# Reading the interface between a minibinder and an anti-sigma B factor antagonist

The target is an anti-sigma B factor antagonist from Acidobacteriaceae.

Target sequence: MPETAAASPMLTTETKHYRNDVVLVICHGRLVAGSEGILYTTVHGFIPTKKRIILDLADLQHTDSLGLGTLTRLYVSAKSAGCSLELMHLSKQIRHLLGLTNLFNVFTIIAESGVKFI

Its binding site is mostly helical. One stretch runs from S65 to S80 and includes L68, T72, R73 and V76. Another includes H96, L97, L100, T101, L103 and V106, with N102 in a loop.

The binder is a helical minibinder of 79 residues.

Starting sequence: NKPLNKKEKEILREIVEYLKKNIKRMKKDIKEYEEGKNKSEEDKEFKKYVKEVFESVYPDKLLEMFEEIIREADEAENQ

Computed backbone of the complex, before any changes:
């Protein structure tokens, strides 16, 4: 099956490093089939050396169940390594799903105030 | 994406079991809504909302994805 990069929206990330082994990853674009690997590779690369990884999803224009599955895979790897993976600015649709399934207990979701004190 | 190691697999198993229980509860609520077995108008409206979310986001598909990740990890462990 050929990979069609022209049909897949690009995900880009912007990384800000803070003291105490904290990194903020700001996501832009779409987290869907064809772009989820970019996020996975970037975030997974921080897990061995960082204590906290914060994903800012405010400028994430679209995500789907594959994107949520990718976030969960990253959460699992981070938790296994003693690294805290934290999310902010999830879409209303995904927040509703997490609420109804009670999956908010799985993900650590923070407000901007949690970032200001880093 | 590489297969999960043993510790990662056990963490995901817990998530899967939690998700399964919540999907079962959602399906029960939907069935009760469709059969008219509602305790109040507020109960009926909540169950209608559960049905709408279930049908728009497809939590069964997420569960299938997690179960496949676990199966891949199990196969890798046996090699």
């Amino acid at each position: 099956m050929p990979e069609t990069a022209a049909a897949s929206p690009m995900l880009t990330t912007e990384t800000k490093h803070y003291r105490n082994d904290v990194v903020l990853v700001i996501c832009h674009g779409r987290l869907v089939a064809g772009s989820e690997g970019i996020l996975y590779t970037t975030v997974h690369g921080f897990i061995p050396t960082k204590k906290r990884i914060i994903l800012d999803l405010a400028d994430l224009q679209h995500t789907d169940s594959l994107g949520l599955g990718t976030l969960t895979r990253l959460y699992v790897s981070a938790k296994s390594a003693g690294c805290s993976l934290e999310l902010m600015h999830l879409s209303k649709q995904i927040r509703h799903l997490l609420g109804l399934t009670n999956l908010f207990n799985v993900f650590t979701i923070i407000a901007e105030s949690g970032v200001k004190f880093i | 994406n590489k297969p999960l190691n043993k510790k990662e697999k056990e963490i995901l198993r817990e998530i899967v079991e939690y998700l399964k229980k919540n999907i079962k509860r959602m399906k029960k609520d939907i069935k009760e809504y469709e059969e008219g077995k509602n305790k109040s108008e507020e109960d009926k409206e909540f169950k209608k909302y559960v049905k709408e979310v279930f049908e728009s986001v497809y939590p069964d598909k997420l569960l299938e994805m997690f179960e496949e990740i676990i199966r891949e990890a199990d196969e890798a462990e046996n090699q």

Every structure here is predicted, and every verdict on binding is computed from those structures rather than measured. Each candidate makes one replacement in the reference, meaning the best design so far.

## Helix 1 by the target's loop, helix 3 by its arginine

The first candidate carries Y18K, in binder helix 1. The tyrosine hydrogen-bonds to target N102 and N105 and rests against N102 and L103. The binder with Y18K is predicted to be comparable to the starting design, which remains the reference. The lysine only grazes target N102, while binder N22 shifts its hydrogen bond from the backbone of target T101 to that of L100. The tyrosine's bonds appear dispensable.

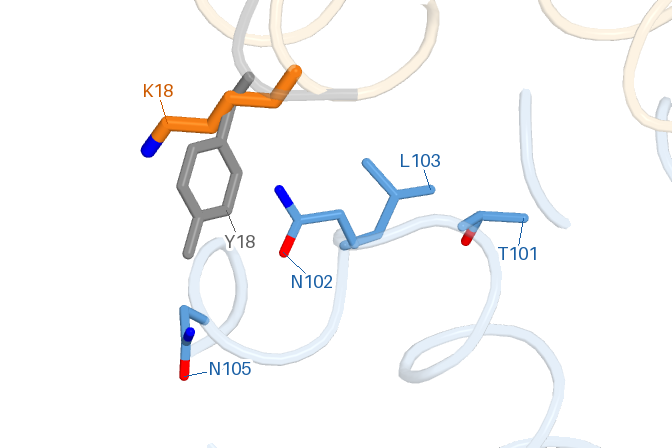
Y18K beside target T101, N102, L103 and N105, with the old side chain gray, the new one orange and target residues blue. Here and below, any dashes link polar atoms that lie close in one sampled model; the text counts only contacts that most of the models share.

In helix 3, I69L replaces an isoleucine lying against target R73. The computed verdict is an improved binder, and this candidate becomes the reference. Leucine also lies against R73; elsewhere, binder V57 trades target Q93 for S65, and binder N1 leaves R73. Moving the side chain's branch outward may suit the helix or fit the arginine's nonpolar stem better, though the contacts do not settle this.

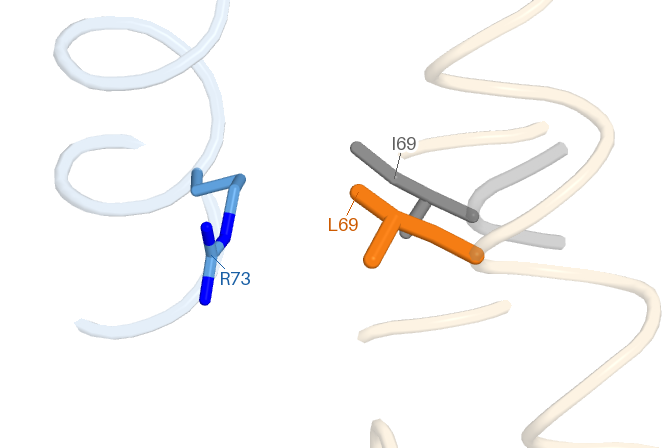
I69L beside target R73.

Y18K is now made in the reference carrying L69, where the tyrosine only brushes target T101 and N102. The thing to know is that it leaves the predicted interaction about the same, so it is not kept. Lysine skims target N102, and binder N22 gains contact there. Probably the tyrosine has little to lose in this pose.

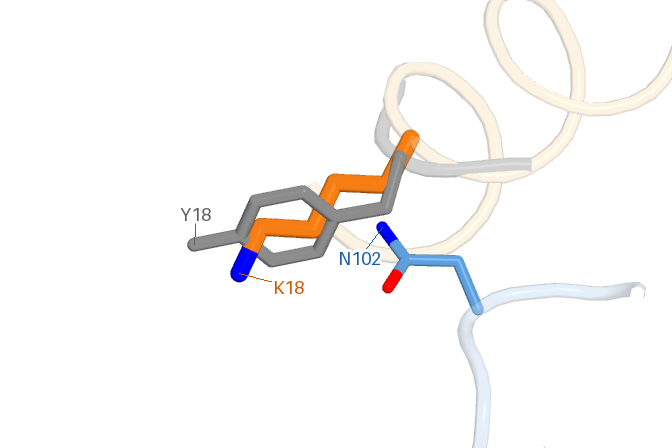
Y18K beside target N102.

## The binder's loop near target S65

Y58G removes a ring that lightly touches target S65 from the loop between helices 2 and 3. The binder's modelled grip is kept about as it was, and the reference stands. Glycine makes similarly faint contact with S65, suggesting that the ring adds little to the interface.

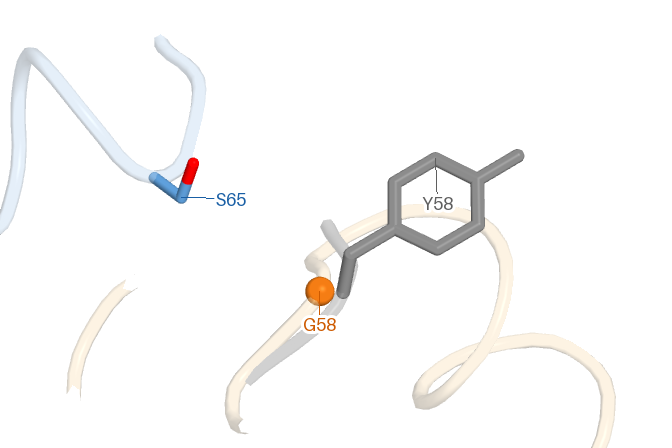
Y58G beside target S65.

## Nonpolar side chains facing the target's helices

Binder I15, in helix 1, nestles among target T72, Y75 and V106. Consider I15Y, which is predicted to worsen binding greatly. The candidate cannot be placed reliably on the target, so its contacts are unknown, and I15 stays. A long, rigid ring with a hydroxyl probably does not fit the space that isoleucine fills.

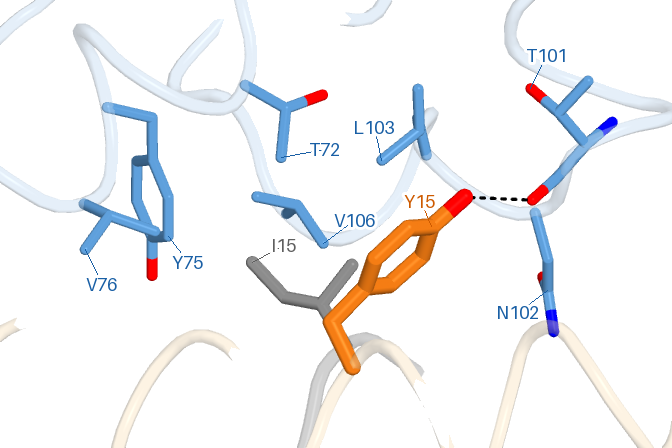
I15Y among target residues including T72, Y75 and V106.

One turn earlier, L12N replaces a leucine that touches target V76. With this replacement, the binder is predicted to be far weaker than the reference, which keeps L12. No trustworthy pose emerges. Asparagine is close to leucine in size, so the likely trouble is a polar amide facing a nonpolar valine, perhaps along with a less stable helix.

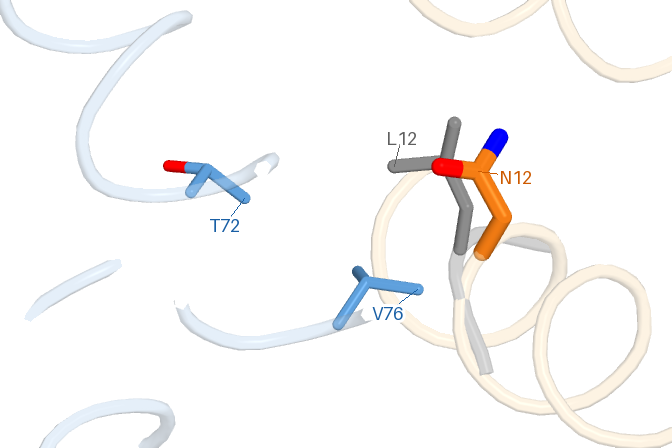
L12N beside target T72 and V76.

In helix 3, L62R puts arginine where leucine meets target L68. The predicted verdict is a severely impaired binder, and L62 is retained. The bound arrangement is again uncertain. A plausible explanation is that a long, charged side chain is costly to bury against this nonpolar patch.

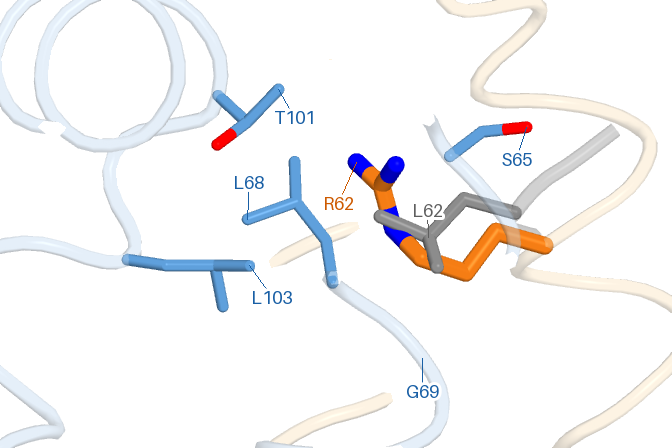
L62R among target residues including S65, L68 and L103.

In helix 2, F46L shrinks a side chain resting on target L100. This leaves the computed interaction essentially alone, and the reference is unchanged. The leucine has no consistent target contact, and binder L62 loses target L68, while binder Y18 gains contacts with target N102 and N105. The ring may be dispensable because binder M26, Y49 and V53 also cover target L100.

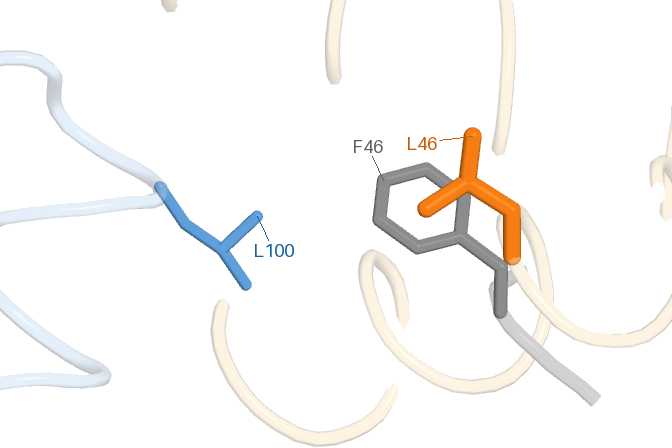
F46L beside target L100.

## Helix 1 against target T101 and N102

N22G removes a helix 1 side chain that leans on target T101. The predicted grip is thereby tightened greatly, and the new reference carries both I69L and N22G. Glycine itself only brushes target L100, T101 and N102. However, the backbone of binder Y18 now hydrogen-bonds to target N102, Y18 reaches target V106, and binder L62 meets target S65; binder E8 loses its packing against target S77. Glycine usually destabilizes a helix, but here the missing side chain may let helix 1 settle more snugly against the target's loop.

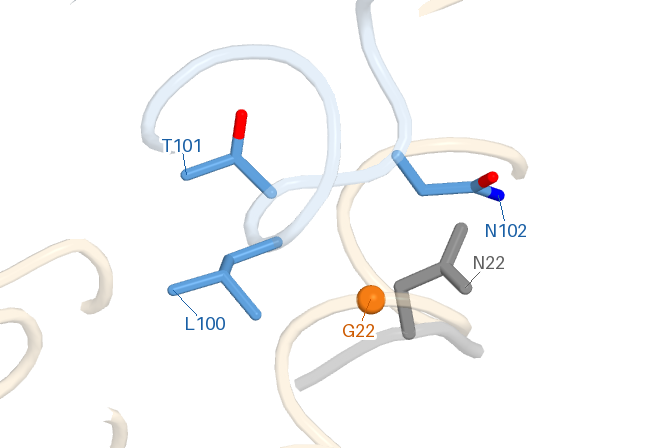
N22G beside target L100, T101 and N102.

In this reference, binder Y18 has that backbone bond and touches target N102 and V106. Consider Y18K in this setting, where it tends to leave predicted binding alone and is not adopted. Lysine loses the packing but preserves the bond to N102, and binder L19 gains target L103. A backbone bond needs no particular side chain, and all the Y18K comparisons suggest that the ring is optional.

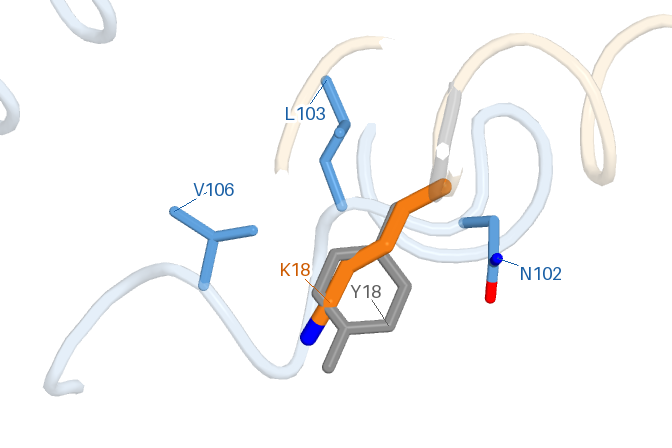
Y18K beside target N102, L103 and V106.

## Helices 2 and 3 along target S65 to T72

V57T, in helix 2, replaces a valine touching target S65 and L97. The resulting binder is predicted to be on a par with the reference, so V57 stays. Threonine keeps the L97 contact and forms hydrogen bonds with S65, including one between the two backbones. Its valine-like shape probably preserves the fit, while the new bonds may only repay the cost of displacing water.

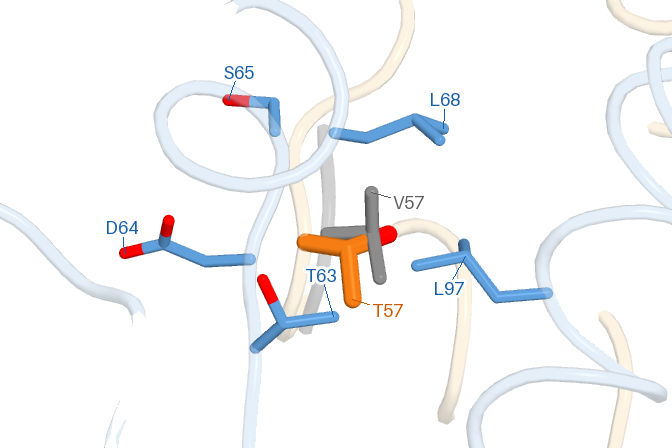
V57T among target residues including S65 and L97.

Binder F66, in helix 3, lies across target G69 and T72. For F66L, the computed verdict is an equivalent binder, and the reference holds. The new leucine keeps T72 but loses G69, while binder L19 and V50 gain target L103 and L100, respectively. A smaller nonpolar side chain seems sufficient, perhaps helped by those adjustments.

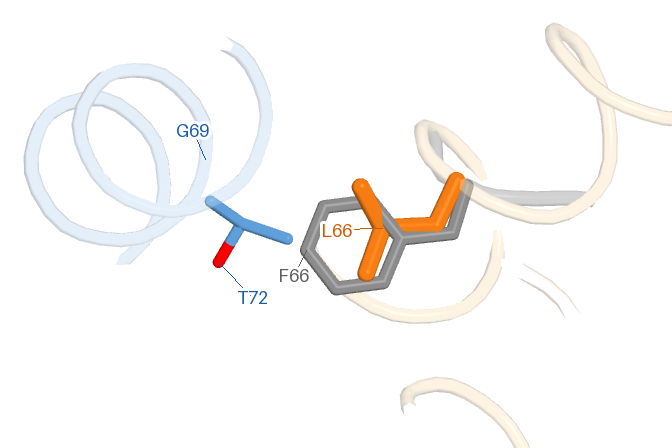
F66L beside target G69 and T72.

L62G strips away the helix 3 leucine that now contacts target S65 and L68. The thing to know is that it sharply weakens the predicted interaction, so L62 remains. Glycine makes a backbone hydrogen bond to S65, but the leucine's packing is gone, and binder F66 loses target T72. Contacts gained by binder N1, E8 and L19 do not compensate. Together with L62R, this suggests that the position needs nonpolar bulk, although glycine may also loosen the helix.

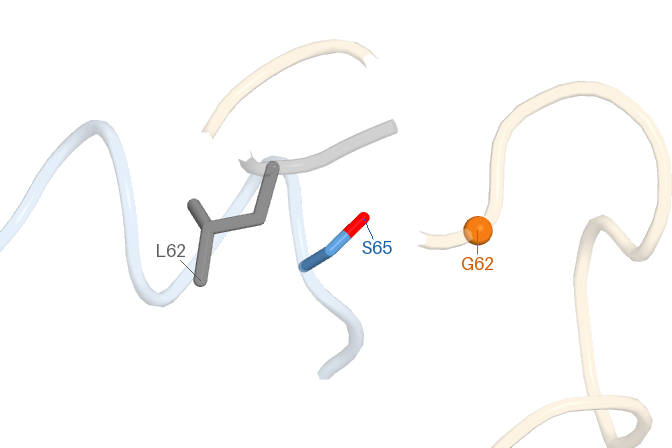
L62G beside target S65, with the old binder laid onto the new pose.

## Helix 1 near target V76 to S80

I11S puts a small polar residue in place of a helix 1 isoleucine touching target V76, K79 and S80. The modelled grip stays much as it was, and the replacement is not carried forward. Serine retains only V76. Binder L12 loses that valine and binder K7 loses its hydrogen bond to the target S80 backbone, but binder N5 bonds to S80 and binder E8 regains target S77. This end of the interface seems able to exchange one set of contacts for another.

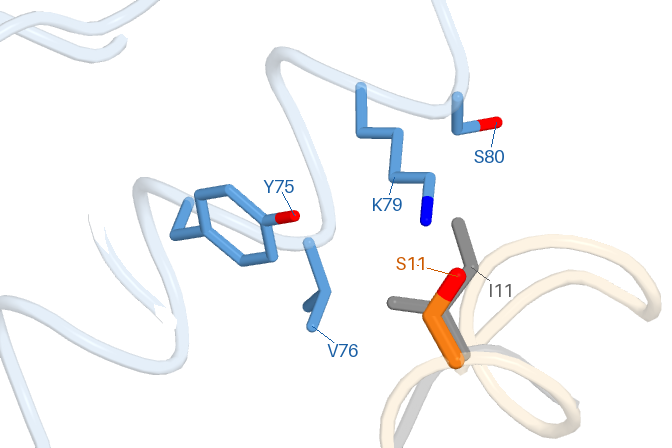
I11S beside target Y75, V76, K79 and S80.

## Helix 3 along target S65 to R73

Back in helix 3, binder L62 sits against target S65 and L68. Consider L62I, which is expected to leave binding about the same and does not displace the reference. Isoleucine keeps both contacts. Set beside arginine and glycine, it supports the inference that a nonpolar side chain of about this size matters more than its exact branching.

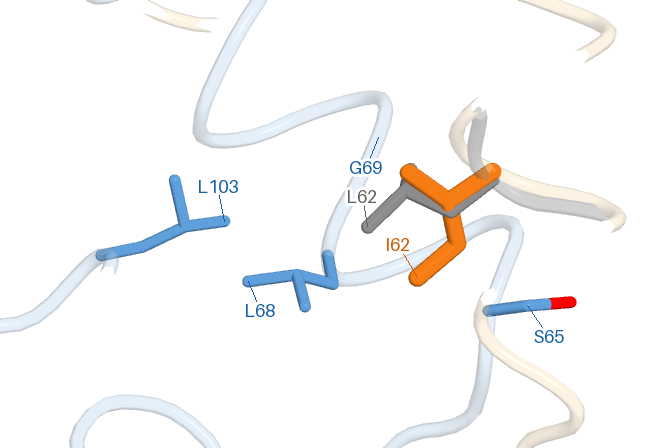
L62I beside target S65, L68, G69 and L103.

One turn along, M65Y replaces a methionine that only skims target S65, L66 and G69. The binder with M65Y is predicted to be comparable to the reference, which keeps M65. Tyrosine lies against target R73 and hydrogen-bonds to it. These added contacts bring no clear benefit, possibly because water already serves the arginine well.

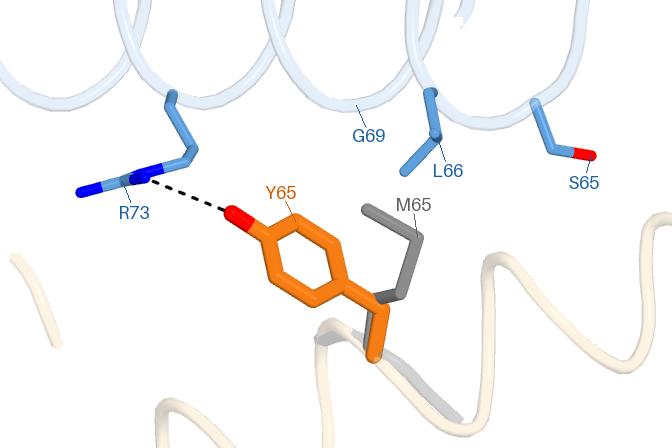
M65Y beside target S65, L66, G69 and R73.

## The interface as a whole

The best design overall carries I69L and N22G. It is predicted to bind far better than the starting design, and its interface is modelled with confidence.

Final sequence: NKPLNKKEKEILREIVEYLKKGIKRMKKDIKEYEEGKNKSEEDKEFKKYVKEVFESVYPDKLLEMFEELIREADEAENQ

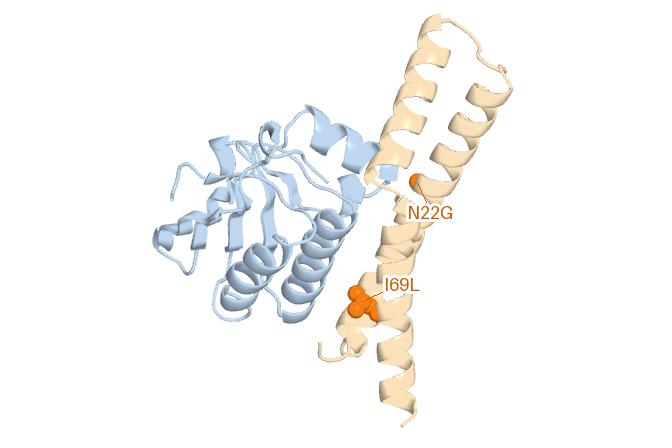
The final complex, with the target pale blue, the binder pale orange and the side chains that differ from the start as orange spheres.

The predictions favor an interface carried by medium-sized nonpolar side chains: binder L12 on target V76, binder I15 among target T72, Y75 and V106, and leucine or isoleucine at binder position 62 against target S65 and L68. They also favor glycine over asparagine at binder position 22, beside the target's loop, and leucine over isoleucine at binder position 69, against target R73.

Binder positions 11, 18, 46, 57, 58, 65 and 66 each tolerate the replacement tried, and extra hydrogen bonds at 57 or 65 bring no clear predicted gain. What the predictions argue against in the binder is a polar amide at 12, a bulky ring at 15, and either a long charged side chain or no side chain at 62.